The target is an FCD domain-containing protein from Clostridium.

Target sequence: MNLYEMTKNEVLEMEYNKLNKQMQEIWNQQLKNPNGWTKTKFERVIAEHKVAIMDAIWTGKIIDDKVLNDYSDIQERFKKEIGENKNIKYKF

Starting nanobody, numbered sequentially along the chain: QVQLVESGGGSAQPGGSLRLSCAVSGSDYYAGIVGWFRQAPGKQRELVARINSYTGSTNYADSVKGRFTISRDNGWNTVYLQSNSLKPEDSAVYYCNVRLILPGNLGIGSYWGQGTQVTVSS

All structures and binding effects here are computed rather than measured, and may be mistaken.

## Variant 1

Q: What would you expect A31V+S110E to do to the starting nanobody's binding?

A: It is predicted to strengthen it. In the binder's CDR3, Ser110 only grazes target Arg77, whereas Glu110 forms a salt bridge with it, despite lying near the target's negative Glu81. Binder Ile108 also gains contact with Arg77. In CDR1, Ala31 brushes target Val51, and Val31 has no stable partner. The salt bridge is the likelier cause, though neither substitution is tested alone. Both carry forward as the baseline.

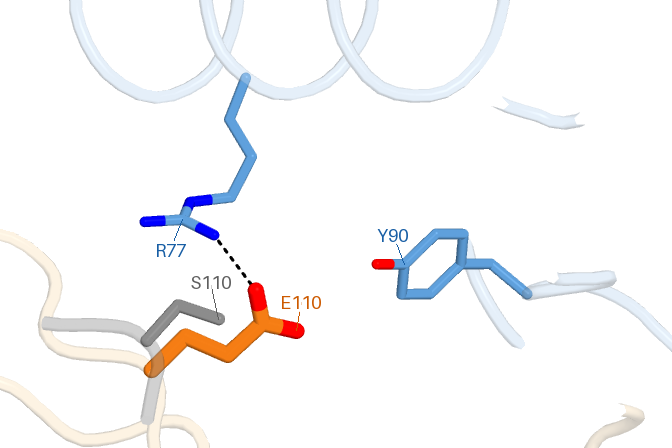
S110E beside target Arg77 and Tyr90, with the old side chain gray, the new one orange and target residues blue. Dashes in these pictures mark polar contacts in a single prediction; the description keeps to bonds found in a majority of the models.

## Variant 2

Q: Does R99E+P103K help or hurt?

A: It helps, according to the prediction. The binder's CDR3 Arg99 pairs with target Glu81 but sits near the positive Arg77. Glu99 instead forms a salt bridge with Arg77, adds a hydrogen bond to target Trp58 and rests against Phe78. Binder position 103 only skims target Glu43 as either proline or lysine. Turning repulsion into attraction plausibly outweighs the packing lost by binder Ile33 and Phe37. Both substitutions join the baseline.

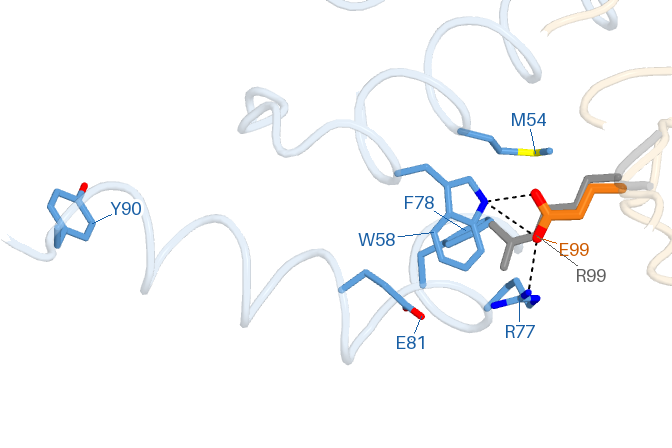
R99E among target Trp58, Arg77, Phe78 and Glu81.

## Variant 3

Q: What is the impact of Y54F+L102P on binding strength?

A: Predicted strength decreases, so the baseline stays. In CDR2, Phe54 keeps the tyrosine's contacts with target Glu48 and Val51 and adds Arg44 and Ala47. CDR3 position 102 has no lasting contact before or after, but binder Tyr30 loses its hydrogen bond to target Glu43. That loss, or proline's constraint on the loop, may outweigh the added packing.

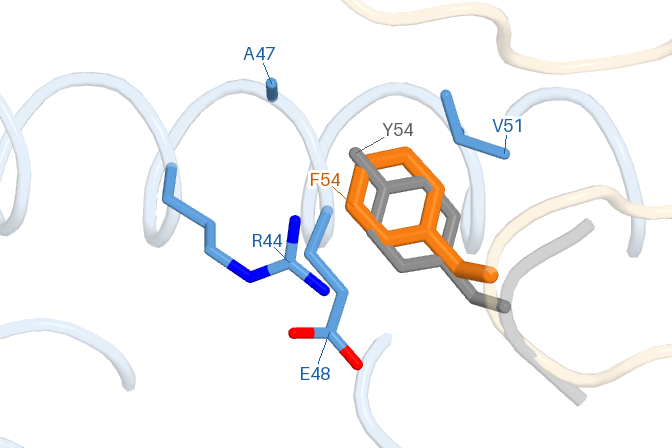
Y54F near target Arg44, Ala47, Glu48 and Val51.

## Variant 4

Q: How would you expect Y54K+G104Y to affect binding, if at all?

A: It is expected to weaken it greatly. Binder Lys54 gains a salt bridge with target Glu48 but gives up the tyrosine's contact with Val51. In CDR3, the backbone of Gly104 hydrogen-bonds to target Glu43, while Tyr104 makes no steady contact. Glycine may allow a loop shape that other residues resist.

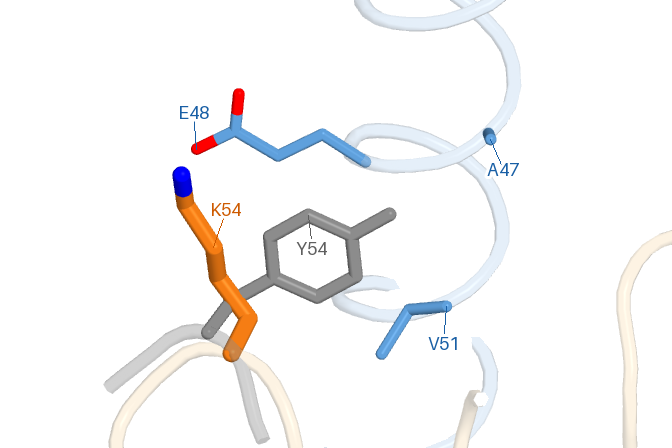
Y54K with target Ala47, Glu48 and Val51.

## Variant 5

Q: Is Y54F+G107V a help or a hindrance?

A: A hindrance, as modelled. Binder Phe54 retains target Glu48 and Val51 and adds Ala47. CDR3 Val107, like the glycine before it, only brushes target Lys50 and Asp73, and binder Ile108 gains a backbone hydrogen bond to Asp73. These contacts do not explain the decline.

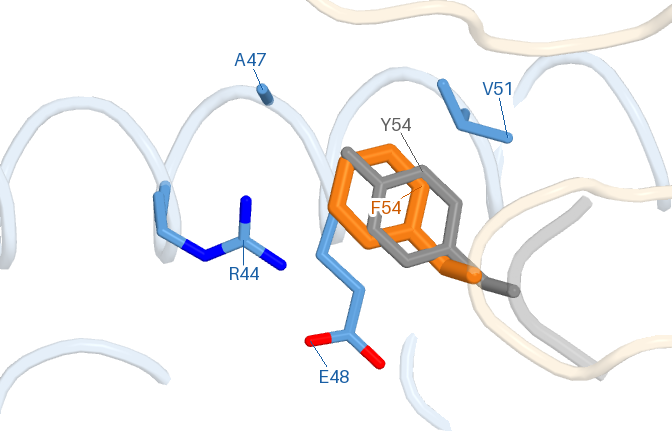
Y54F alongside target Arg44, Ala47, Glu48 and Val51.

## Variant 6

Q: How does Y54R+I108S affect binding strength?

A: Computed strength falls sharply. In CDR3, Ile108 lies against target Met54, Asp73 and Ile74; Ser108 exchanges that packing for hydrogen bonds to Asp73 and Arg77. Binder Arg54 keeps target Glu48 and reaches Leu3 but leaves Val51. The salt bridge from binder Glu110 and the hydrogen bond from Glu99 also disappear. New polar contacts seem a poor trade for nonpolar packing here, although either substitution could be responsible.

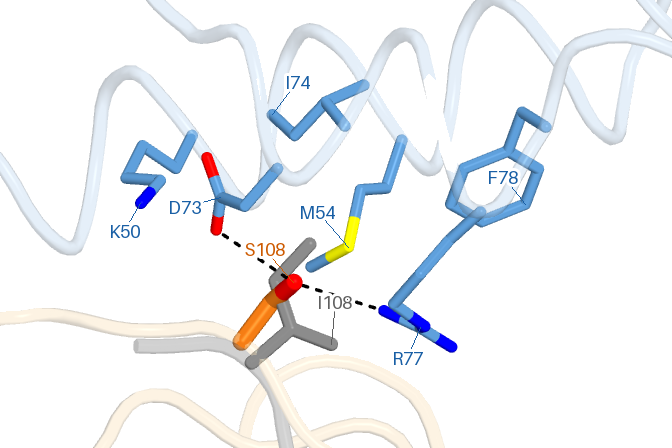
I108S among target Met54, Asp73, Ile74 and Arg77.

## Variant 7

Q: What do you expect Y30H+L106V to do to binding?

A: The prediction is much weaker binding. CDR1 Tyr30 hydrogen-bonds to target Glu43 and lies along Glu43, Arg44 and Ala47 on a helix. The smaller His30 holds none of these. In CDR3, Val106 preserves the leucine's contacts with target Glu43, Ile46 and Lys50 and adds Ala47. Suspicion therefore falls mainly on position 30, though binder Glu99 also loses its hydrogen bond to target Trp58.

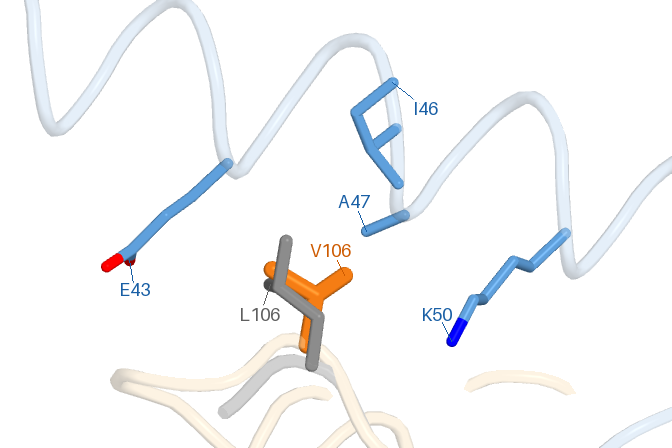
L106V with target Glu43, Ile46, Ala47 and Lys50.

## Variant 8

Q: Does I101E+K103H help or hurt?

A: It is predicted to hurt badly. CDR3 Ile101 sits against target Ala47, Lys50 and Val51. Glu101 gains a salt bridge with Lys50, but loses Val51 and lies near the target's negative Asp73. A charge is probably costly in this partly nonpolar spot. Binder position 103 remains marginal, while Asn105 takes over Leu106's packing against target Glu43 and Ile46, suggesting that the loop shifts.

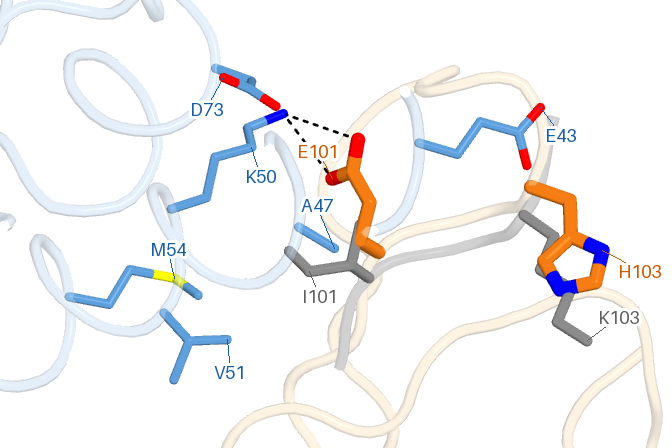
I101E+K103H near target Glu43, Ala47, Lys50, Val51 and Asp73.

## Variant 9

Q: What impact does Y30I+I33L have on binding strength?

A: Modelled strength decreases. Both positions are in CDR1. Ile30 lacks the tyrosine's ring and hydroxyl and only grazes target Glu43 and Ala47. Binder Leu33 keeps the isoleucine's contacts with target Met54 and Asp55 and adds Val51. That gain apparently cannot offset the losses, which include the hydrogen bonds from binder Glu99 and Gly104.

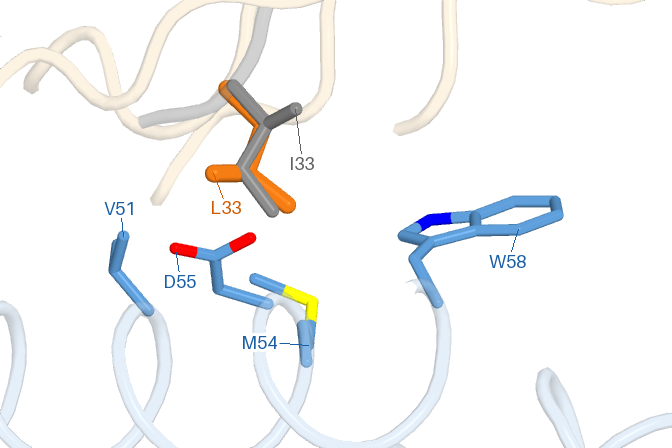
I33L beside target Val51, Met54, Asp55 and Trp58.

## Variant 10

Q: What, if anything, would you expect I33L+Y54V to do to binding?

A: Probably nothing: predicted binding is about the same, and the baseline is retained. Binder Leu33 again adds target Val51, and Val54 keeps the tyrosine's partners, Glu48 and Val51. Binder Val31 now settles against the same helix, while Gly104 loses its hydrogen bond. Gains and losses may cancel. At least alongside Leu33, position 54 does not need an aromatic ring.

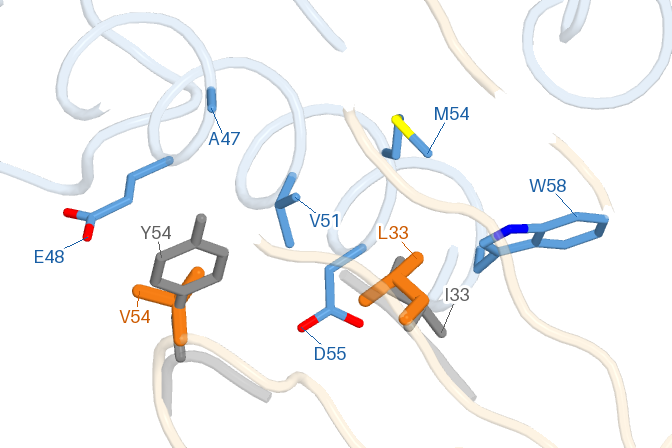
I33L+Y54V with target Glu48, Val51, Met54 and Asp55.

## Variant 11

Q: Does I33V+L106I improve binding or impair it?

A: It impairs predicted binding severely. Binder Val33, one carbon smaller than isoleucine, loses target Met54 and Asp55 and scarcely reaches Val51. Binder Ile106 reproduces the leucine's contacts, but Glu99 comes away from target Trp58. The pattern suggests that position 33 needs the reach of isoleucine or leucine.

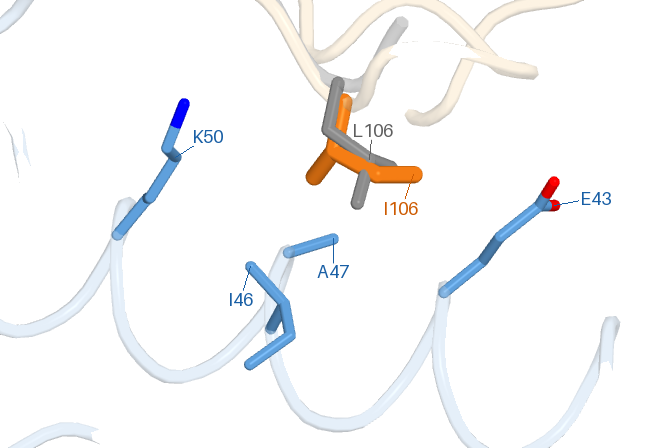
L106I beside target Glu43, Ile46, Ala47 and Lys50.

## Variant 12

Q: What happens to binding strength with R50I+N52L?

A: It drops steeply in the prediction. In CDR2, Arg50 forms a salt bridge with target Asp55, and Asn52 hydrogen-bonds to the same residue. Ile50 and Leu52 both touch target Trp58, and Leu52 still lies against Asp55, but neither side chain can satisfy a carboxylate. Covering that charge without a polar partner is probably costly. Binder Tyr30 also loses hold of target Glu43.

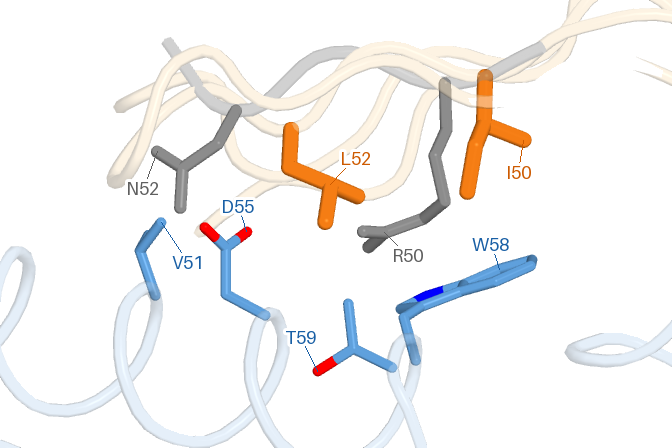
R50I+N52L near target Val51, Asp55, Trp58 and Thr59.

## Variant 13

Q: How would you expect binding to respond to Y30R+G104S?

A: It is expected to weaken considerably. Binder Arg30 could in principle pair with target Glu43, yet it only skims that residue, Thr40, Arg44 and Ala47. Binder Ser104 loses the glycine's backbone hydrogen bond. Target Glu43 thus loses both hydrogen-bond partners, a plausible reason for so large a decline.

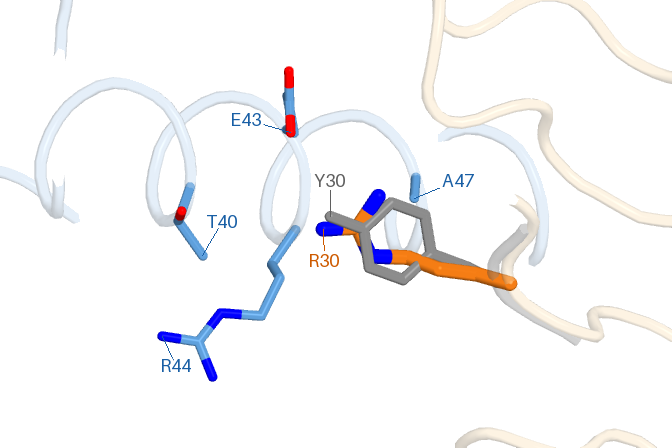
Y30R with target Thr40, Glu43, Arg44 and Ala47.

## Variant 14

Q: Does G32T+R50V help or hurt?

A: It hurts a great deal, as computed. In CDR1, Thr32 rests against target Val51, which Gly32 hardly reaches. Binder Val50, however, loses both the salt bridge to target Asp55 and the contact with Trp58. The hydrogen bonds from binder Tyr30 and Glu99 go too. As in variant 12, removing Arg50 looks like the main cost, though it is not isolated.

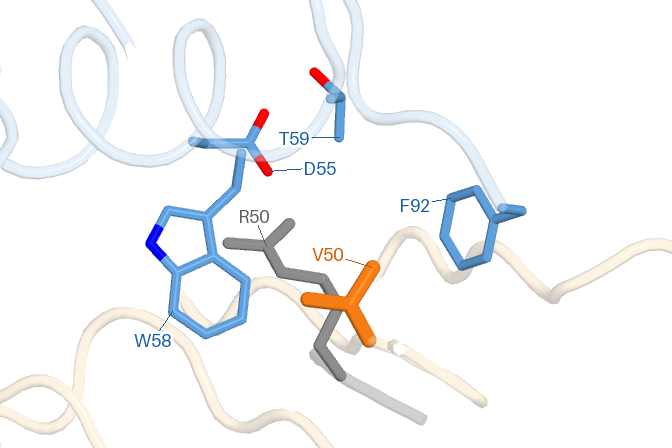
R50V near target Asp55, Trp58, Thr59 and Phe92.

## Variant 15

Q: What is the effect of Y30I+N52D on binding strength?

A: Predicted strength decreases greatly. Binder Ile30 keeps only a glancing contact with target Ala47. Binder Asp52 replaces the asparagine's hydrogen bond with a negative charge beside target Asp55. The decline exceeds that of variant 9, which shares Y30I, so repulsion between the carboxylates may add to the damage.

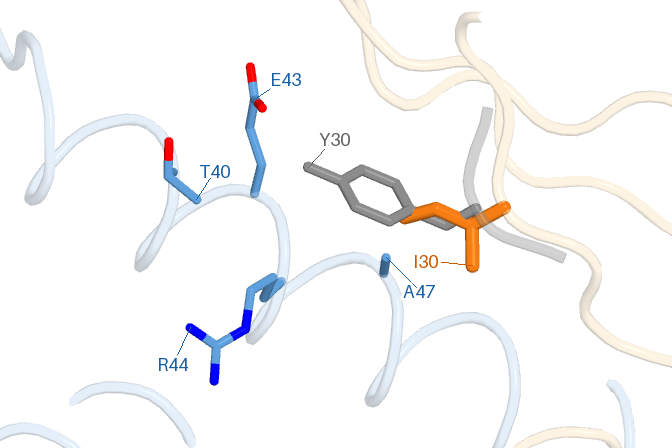
Y30I beside target Thr40, Glu43, Arg44 and Ala47.

## Variant 16

Q: What would you expect G32A+G104S to do to binding?

A: It is modelled to weaken it. Binder Ala32 gains packing against target Val51, but Ser104 again loses the backbone hydrogen bond to target Glu43, and binder Asn52 no longer packs against target Asp55. With variants 4 and 13, this supports a preference for glycine at position 104.

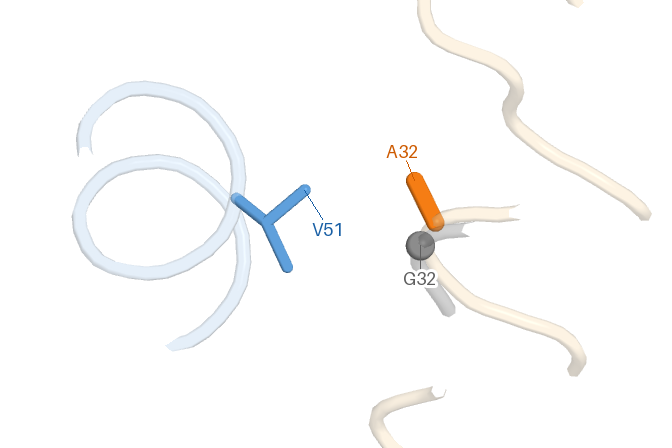
G32A next to target Val51.

## Variant 17

Q: Is Y30F+L106F helpful or harmful?

A: Very harmful, by prediction. Binder Phe30 preserves the tyrosine's packing but has no hydroxyl to bond with target Glu43. Binder Phe106 keeps the leucine's contacts and adds target Phe42, while Gly104 loses its own bond to Glu43. Since packing survives, the missing hydrogen bonds are a likely cause, although the extra bulk at 106 may contribute.

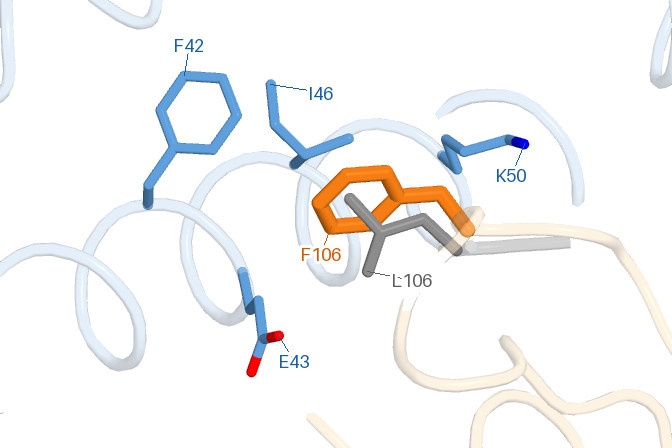
L106F among target Phe42, Glu43, Ile46 and Lys50.

## What the target favors

The best design is variant 2, carrying A31V+R99E+P103K+S110E. It is predicted to bind far better than the starting nanobody, and its interface is modelled with confidence.

Final sequence: QVQLVESGGGSAQPGGSLRLSCAVSGSDYYVGIVGWFRQAPGKQRELVARINSYTGSTNYADSVKGRFTISRDNGWNTVYLQSNSLKPEDSAVYYCNVELILKGNLGIGEYWGQGTQVTVSS

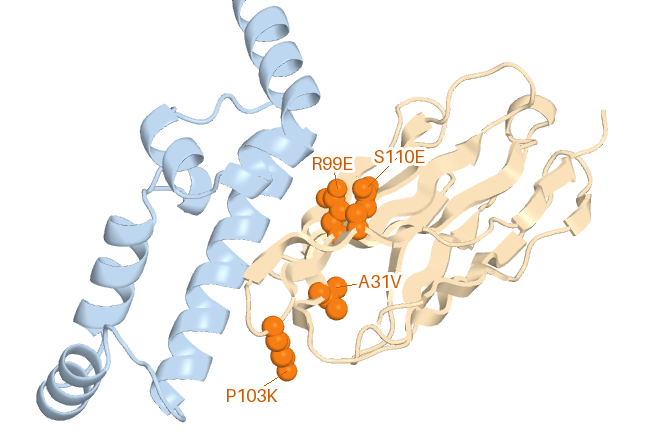
The final complex, with the target pale blue, the binder pale orange and side chains that differ from the start as orange spheres.

Because substitutions come in pairs, the preferences of single positions are inferences. The predictions favor polar partners for three charged target residues. Arg77 takes acidic side chains at binder positions 99 and 110, with Glu99 also engaging target Trp58 and Phe78. Target Asp55 takes a salt bridge from binder Arg50 and a hydrogen bond from Asn52. Target Glu43 takes hydrogen bonds from binder Tyr30 and the backbone of Gly104.

Between these anchors, the predictions favor nonpolar packing: binder isoleucine or leucine at 33 against target Met54, Ile101 against Ala47 and Val51, Leu106 against Ile46, and Ile108 against Met54 and Ile74. Binder position 54 suits tyrosine, or valine when paired with Leu33.

They disfavor replacing binder Tyr30, Arg50 or Gly104, shortening Ile33, making 101 or 108 polar, putting a positive charge at 54, and placing an acid beside target Asp55. In these models, a new salt bridge or extra contact seldom pays when it comes with the loss of an existing anchor or nonpolar patch.